Engineering a nanobody against an anti-sigma factor antagonist

The target is an anti-sigma factor antagonist from Pseudomonadota. Its binding site combines helices and neighbouring loops, with hydrophobic side chains bordered by polar and charged ones.

Target sequence: MKIETRPAGTATILVLSGEVDLRHSPNLRKALMELMLEKRAVAVDLSGVEYIDSSGIAGLVEAYQMARKNGTRFVLAAISDPVRRVLQLARLDRVFTIADTVETALEG

Starting nanobody (VHH) sequence: EVQLVESGGGLVQPGRSLTLSCAASGFSISRNIMGWYRQAPGKQRELVAAIFSRLTGVADSVKGRFTISRDNAKNSIYLQMNSLRPEDTALYYCAAQRYRSSEEYWGQGTQVTVSS

Residues are numbered sequentially along each chain, without an antibody numbering scheme. On the target, one helix presents Pro82, Arg85, Val86, Leu89 and Ala90, followed by Arg91 in a loop. The rest of the site includes Glu19 and the stretch from Glu50 to Ser55. Every structure and binding effect described here is computed rather than measured. Each candidate is made from, and compared with, the incumbent, meaning the best design so far.

1. S102G weakens predicted binding relative to the starting design, which remains the incumbent. Binder Ser102, in CDR3, has no consistent target contact, and the candidate cannot be placed reliably on the target. Contacts do not explain the loss, although glycine may make the loop too flexible.

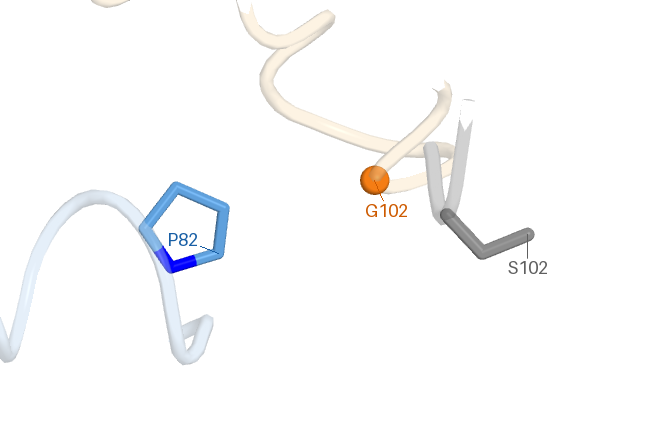
S102G is overlaid on the earlier pose near target Pro82, with the old side chain gray, the new residue orange and the target's residues blue. In every panel, a dashed line is a polar contact in that particular model; a bond that most other predictions lack is treated as absent in the text.

2. With A50W/S53Y, modelled binding deteriorates. In the incumbent's CDR2, Ala50 grazes target Val86 and Leu89, while Ser53 lies against target Asp53 and hydrogen-bonds to the side chain and backbone of Ser54. The candidate has no dependable binding geometry. Two aromatic rings may crowd these positions, but neither edit can be blamed alone.

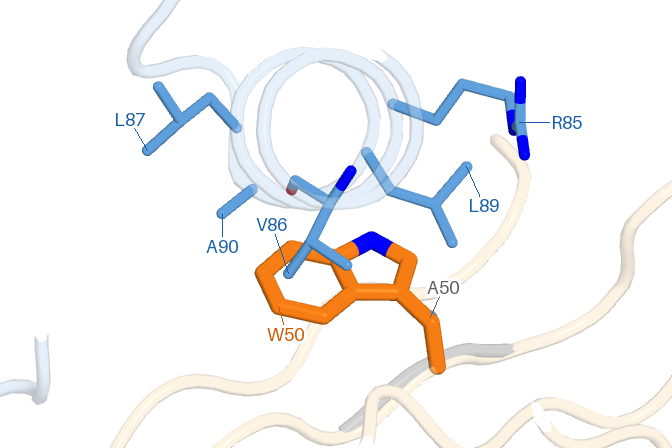
A50W is overlaid on the earlier pose beside target Val86 and Leu89.

3. Per the model, R31F/Q97W impairs recognition of the target. Binder Arg31, in CDR1, forms a salt bridge with target Glu19 and rests on Tyr51. Binder Gln97, in CDR3, contacts target Pro82 and hydrogen-bonds to Arg85. The candidate's placement is uncertain, and replacing either polar side chain with an aromatic one could be responsible.

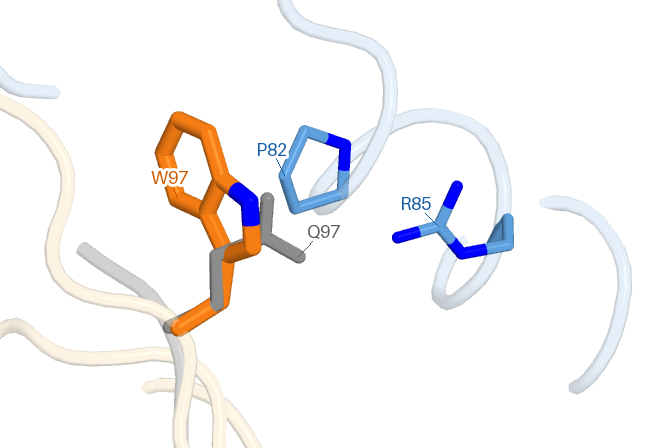
Q97W is overlaid on the earlier pose beside target Pro82 and Arg85.

4. Predicted affinity following L55I turns out higher, and the edit is carried forward. In CDR2, Leu55 meets target Val86, Ala90 and Leu92, whereas Ile55 keeps Val86 and exchanges the other two for Ile57. The side chains are equal in size, so branching closer to the backbone probably suits this hydrophobic patch better.

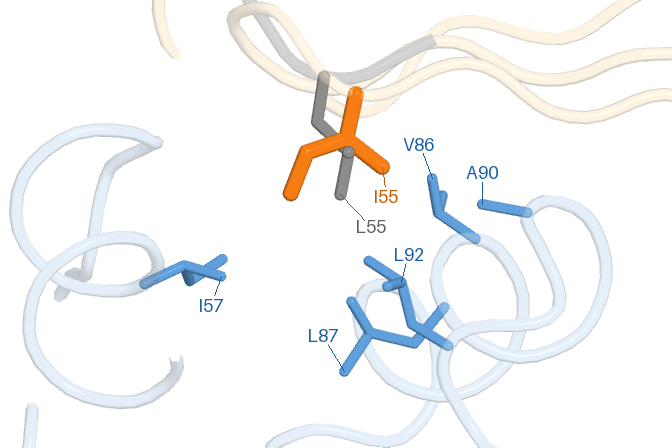
L55I is shown among target Ile57, Val86, Ala90 and Leu92.

5. The computed affinity conferred by V58I/A59W trails that of the incumbent. Both original CDR2 residues make only glancing contact with target Leu89 and Arg91. Enlarging them yields no convincing complex, which suggests that light contact need not mean spare room, although the two effects cannot be separated.

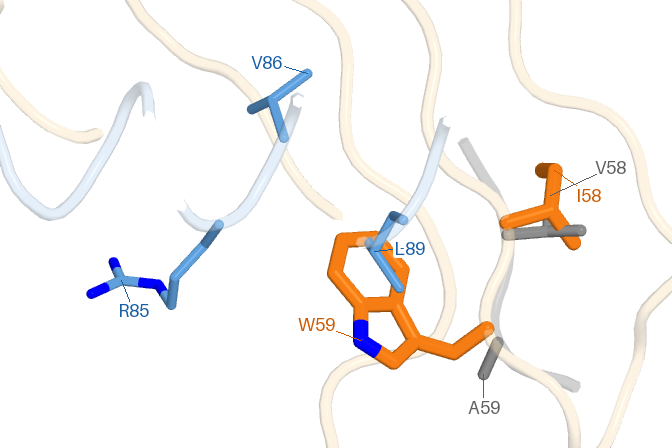
V58I/A59W is overlaid on the earlier pose near target Arg85, Val86 and Leu89.

6. V58F greatly weakens predicted binding relative to the incumbent. Binder Val58 only brushes target Leu89 and Arg91, yet phenylalanine leaves the binding orientation unresolved. Such minor contacts hardly explain the loss. Extra bulk may instead disturb CDR2, which would also fit the preceding candidate.

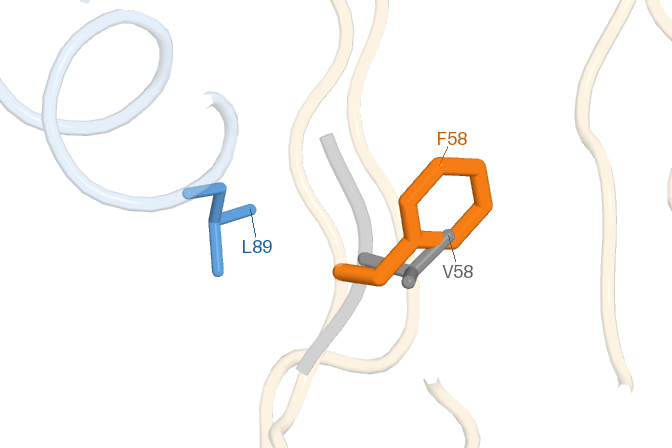
V58F is overlaid on the earlier pose beside target Leu89.

7. With R31Y, modelled binding deteriorates sharply. Tyrosine could in principle replace binder Arg31 against target Tyr51, but it cannot form the salt bridge to Glu19, and no reliable complex emerges. The missing positive charge is a plausible cause.

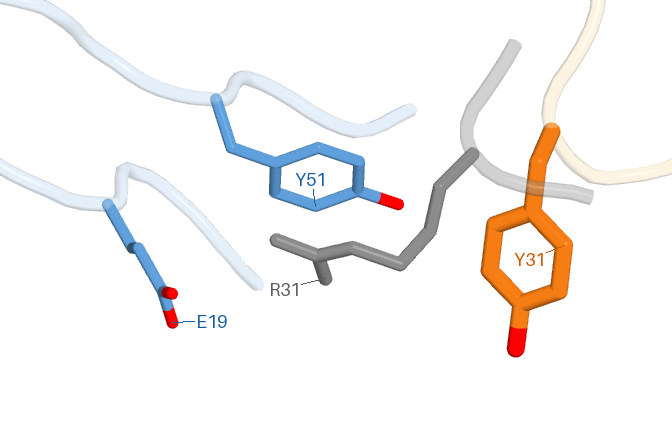
R31Y is shown with target Glu19 and Tyr51.

8. Per the model, F52L/T56L severely impairs recognition. In CDR2, Phe52 spans target Tyr51, Ile52, Val83 and Val86, while Thr56 just reaches target Ala90. The candidate's contacts cannot be assigned with confidence. Losing a ring that bridges both sides of the site may be costly, but T56L could also contribute.

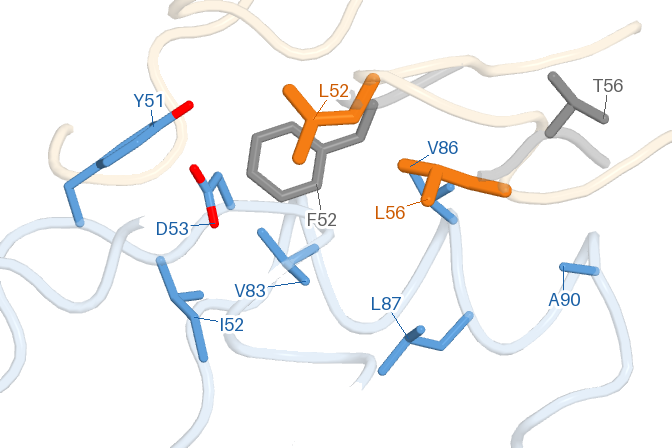
F52L/T56L is overlaid on the earlier pose near target Tyr51, Ile52, Val83, Val86 and Ala90.

9. Predicted affinity following S53R turns out much lower. Arginine might seem a natural partner for target Asp53, but it replaces a compact serine hydrogen-bonded to target Ser54, and the candidate finds no well-defined position. As with tyrosine earlier, the side chain may be too large here.

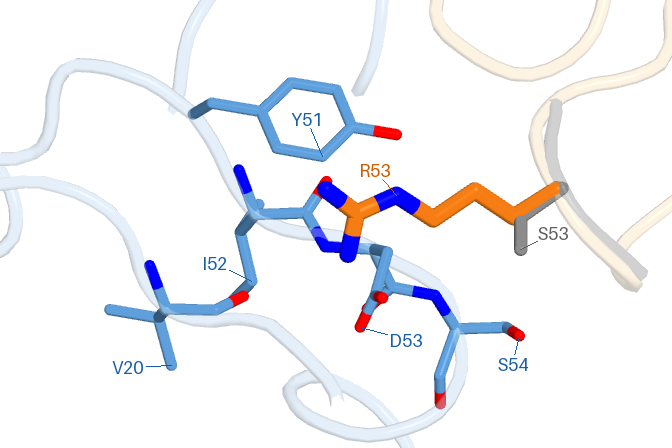
S53R is overlaid on the earlier pose beside target Asp53 and Ser54.

10. The computed affinity conferred by R100Y falls far below the incumbent's. Binder Arg100, in CDR3, hydrogen-bonds to the backbone of target Leu46, Val49 and Ala78 and leans on Ser80. The edited complex is uncertain, and tyrosine's single hydroxyl presumably cannot replace arginine's several hydrogen-bond donors.

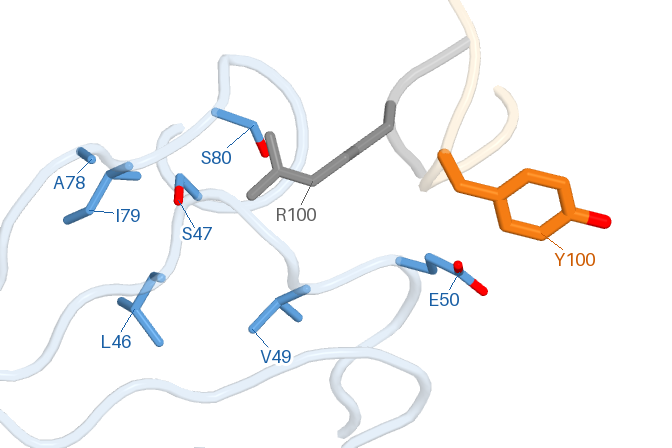
R100Y is shown with target Leu46, Val49, Ala78 and Ser80.

11. S53D/G57N strengthens predicted binding, and both edits join L55I in the incumbent. Binder Asp53 preserves serine's hydrogen bonds to target Ser54, despite lying near the like charge of target Asp53. Further along CDR2, Gly57 only skims target Leu89 and Ala90, whereas Asn57 rests against Leu89 and hydrogen-bonds to its backbone and to Arg91. The nanobody also shifts: its Ile55 gains contact with target Leu89 and Ala90, and its Gln97 settles against Arg85. Meanwhile, binder Ile33 leaves target Pro82 and Val83, and framework Leu47 leaves Leu89. The new hydrogen bonds may drive the gain, but neither edit is tested alone.

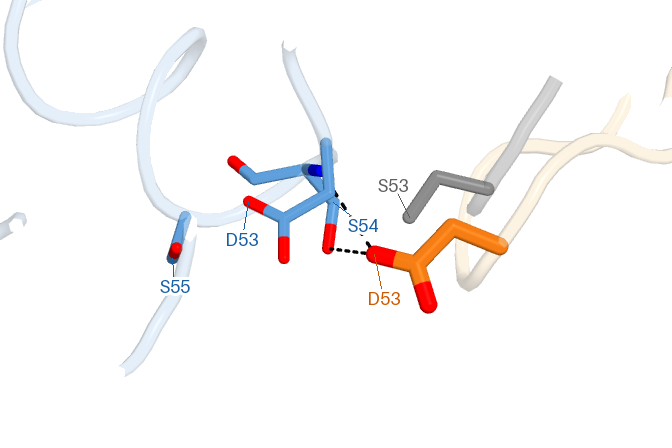
S53D is shown with target Asp53, Ser54 and Ser55.

12. With Y99I, modelled binding improves, and the edit is kept. In CDR3, Ile99 retains tyrosine's contacts with target Tyr51, Pro82 and Val86, and its backbone still hydrogen-bonds to Arg85. A hydrogen bond to the backbone of target Ile52 disappears, but binder Phe52 gains contact with target Asp53, and binder Arg100 forms a salt bridge with Glu19. The smaller hydrophobic residue may let its neighbours fit better.

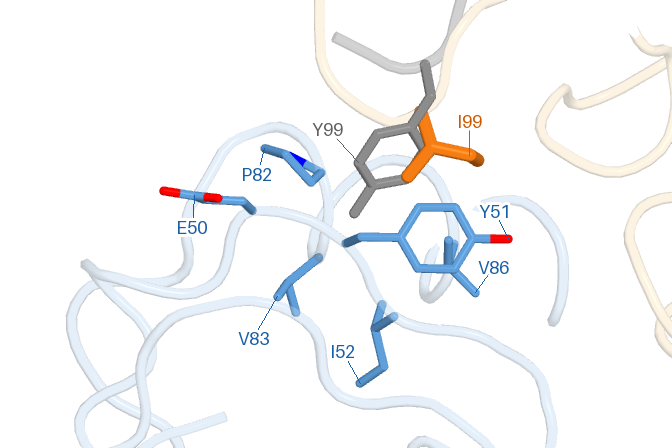
Y99I is shown among target Tyr51, Ile52, Pro82 and Val86.

13. Per the model, F52M severely impairs recognition. Binder Phe52 now touches target Tyr51, Asp53, Val86 and Leu89, of which methionine keeps only Val86. Together with the earlier candidate containing leucine here, this suggests that hydrophobicity alone cannot replace a broad, rigid ring.

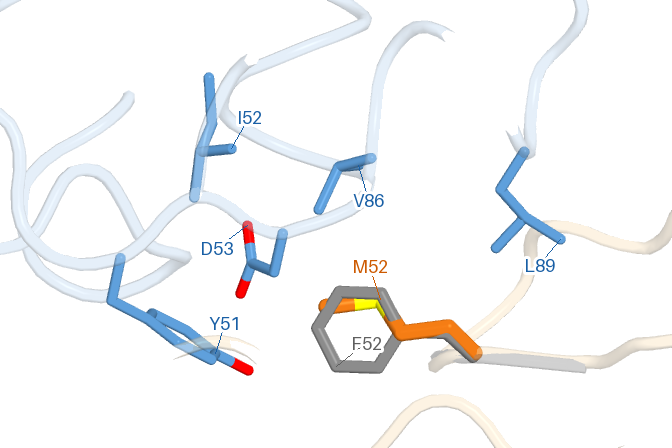
F52M is shown with target Tyr51, Asp53, Val86 and Leu89.

14. Predicted affinity following N57M turns out much lower. Binder Asn57 lies against target Leu89 and Arg91 and hydrogen-bonds to the Leu89 backbone. Methionine retains only the Arg91 contact, and binder Ile99 loses target Val86. A side chain with no hydrogen-bond donor appears poorly suited to this helix end.

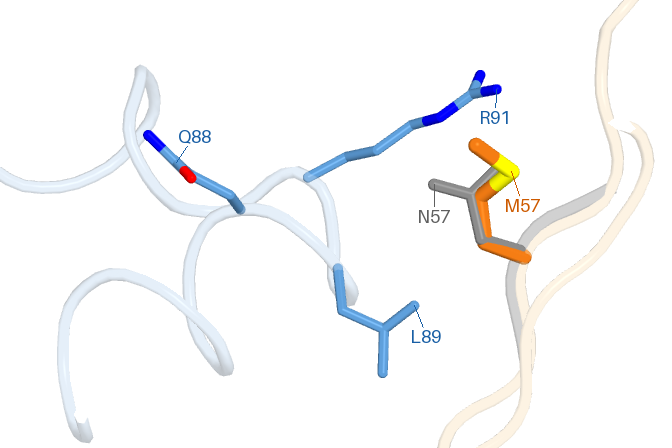
N57M is shown with target Gln88, Leu89 and Arg91.

15. The computed affinity conferred by N57S trails the incumbent's. Serine makes only faint contact with target Leu89 and Arg91 and lacks asparagine's bond to the backbone. Although polar, it is probably too short to reach.

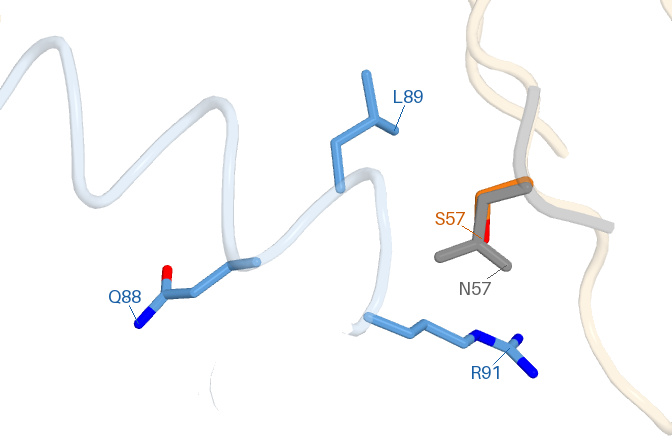
N57S is shown with target Gln88, Leu89 and Arg91.

16. R31L weakens predicted binding relative to the incumbent. Leucine gives up arginine's contacts with target Glu19 and Tyr51 and finds no lasting replacement. Binder Ile99 also loses its packing against target Val86, as does binder Arg100 against Glu50. Every uncharged replacement tried at position 31 accompanies a loss, supporting a role for the salt bridge.

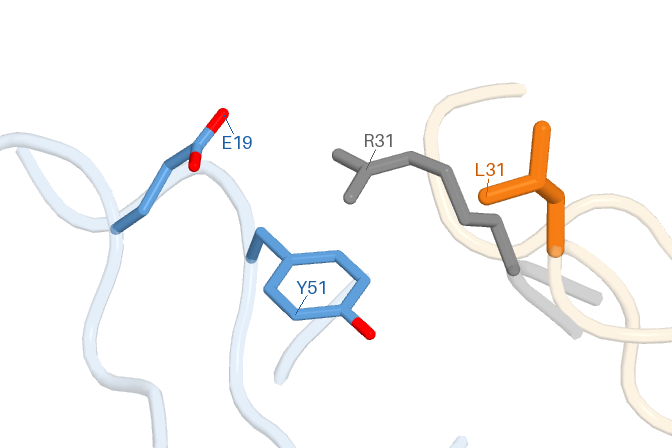
R31L is shown with target Glu19 and Tyr51.

17. With S101W, modelled binding deteriorates. The backbone of binder Ser101, in CDR3, hydrogen-bonds to target Arg85, whereas Trp101 merely grazes that residue. The bulky ring may move the loop enough to break the bond, even though the side chain takes no direct part in it.

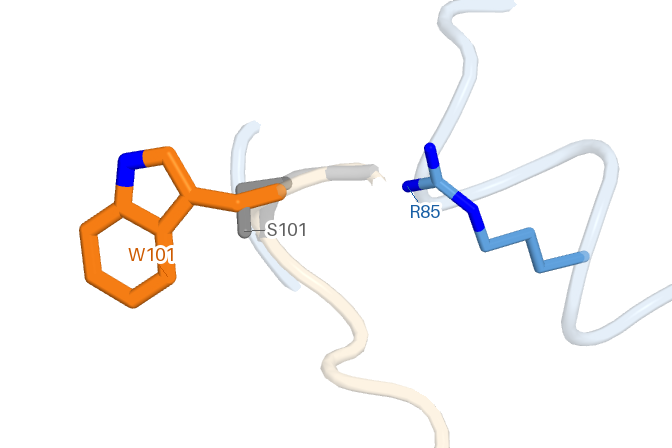
S101W is shown beside target Arg85.

18. Per the model, N57R leaves recognition about the same, so the incumbent stays. Like asparagine, arginine contacts target Leu89 and Arg91, but it hydrogen-bonds to the backbone of Gln88 instead of Leu89. Keeping a bond to this helix end may explain why it is tolerated despite the nearby positive charge of target Arg91.

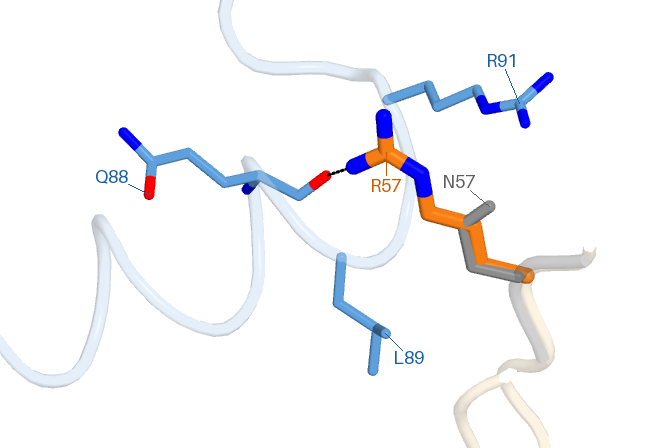
N57R is shown with target Gln88, Leu89 and Arg91.

The best design is candidate 12, which carries S53D/L55I/G57N/Y99I. Its interface is modelled with confidence, and it is predicted to bind far better than the starting nanobody.

Final sequence: EVQLVESGGGLVQPGRSLTLSCAASGFSISRNIMGWYRQAPGKQRELVAAIFDRITNVADSVKGRFTISRDNAKNSIYLQMNSLRPEDTALYYCAAQRIRSSEEYWGQGTQVTVSS

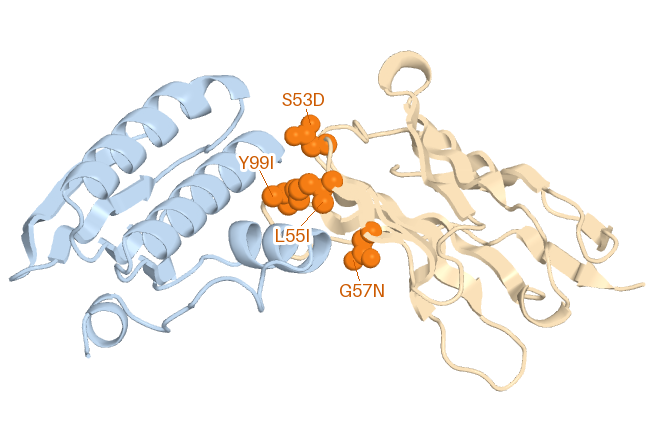
The final complex is shown with the target pale blue, the binder pale orange and the side chains that differ from the start as orange spheres.

The predictions favor a binder that covers the target's hydrophobic surface with carefully shaped side chains. These are an aromatic ring at binder position 52 spanning target Tyr51, Val86 and Leu89, isoleucine at 55 against Leu89 and Ala90, and isoleucine at 99 against Tyr51, Pro82 and Val86.

Around this core, they favor arginines at binder positions 31 and 100 facing target Glu19, with the latter also reaching Glu50. Binder position 53 suits a short polar residue that hydrogen-bonds to target Ser54. Position 57 suits a donor long enough to reach the target backbone at Gln88 or Leu89, and serine at 101 preserves a backbone bond to target Arg85.

The edits to avoid, according to the same predictions, are those that remove the binder's charge at 31 or 100, take away its ring at 52, put a short or nonpolar residue at 57, introduce glycine at 102, or place bulky side chains at 53, 58 or 101.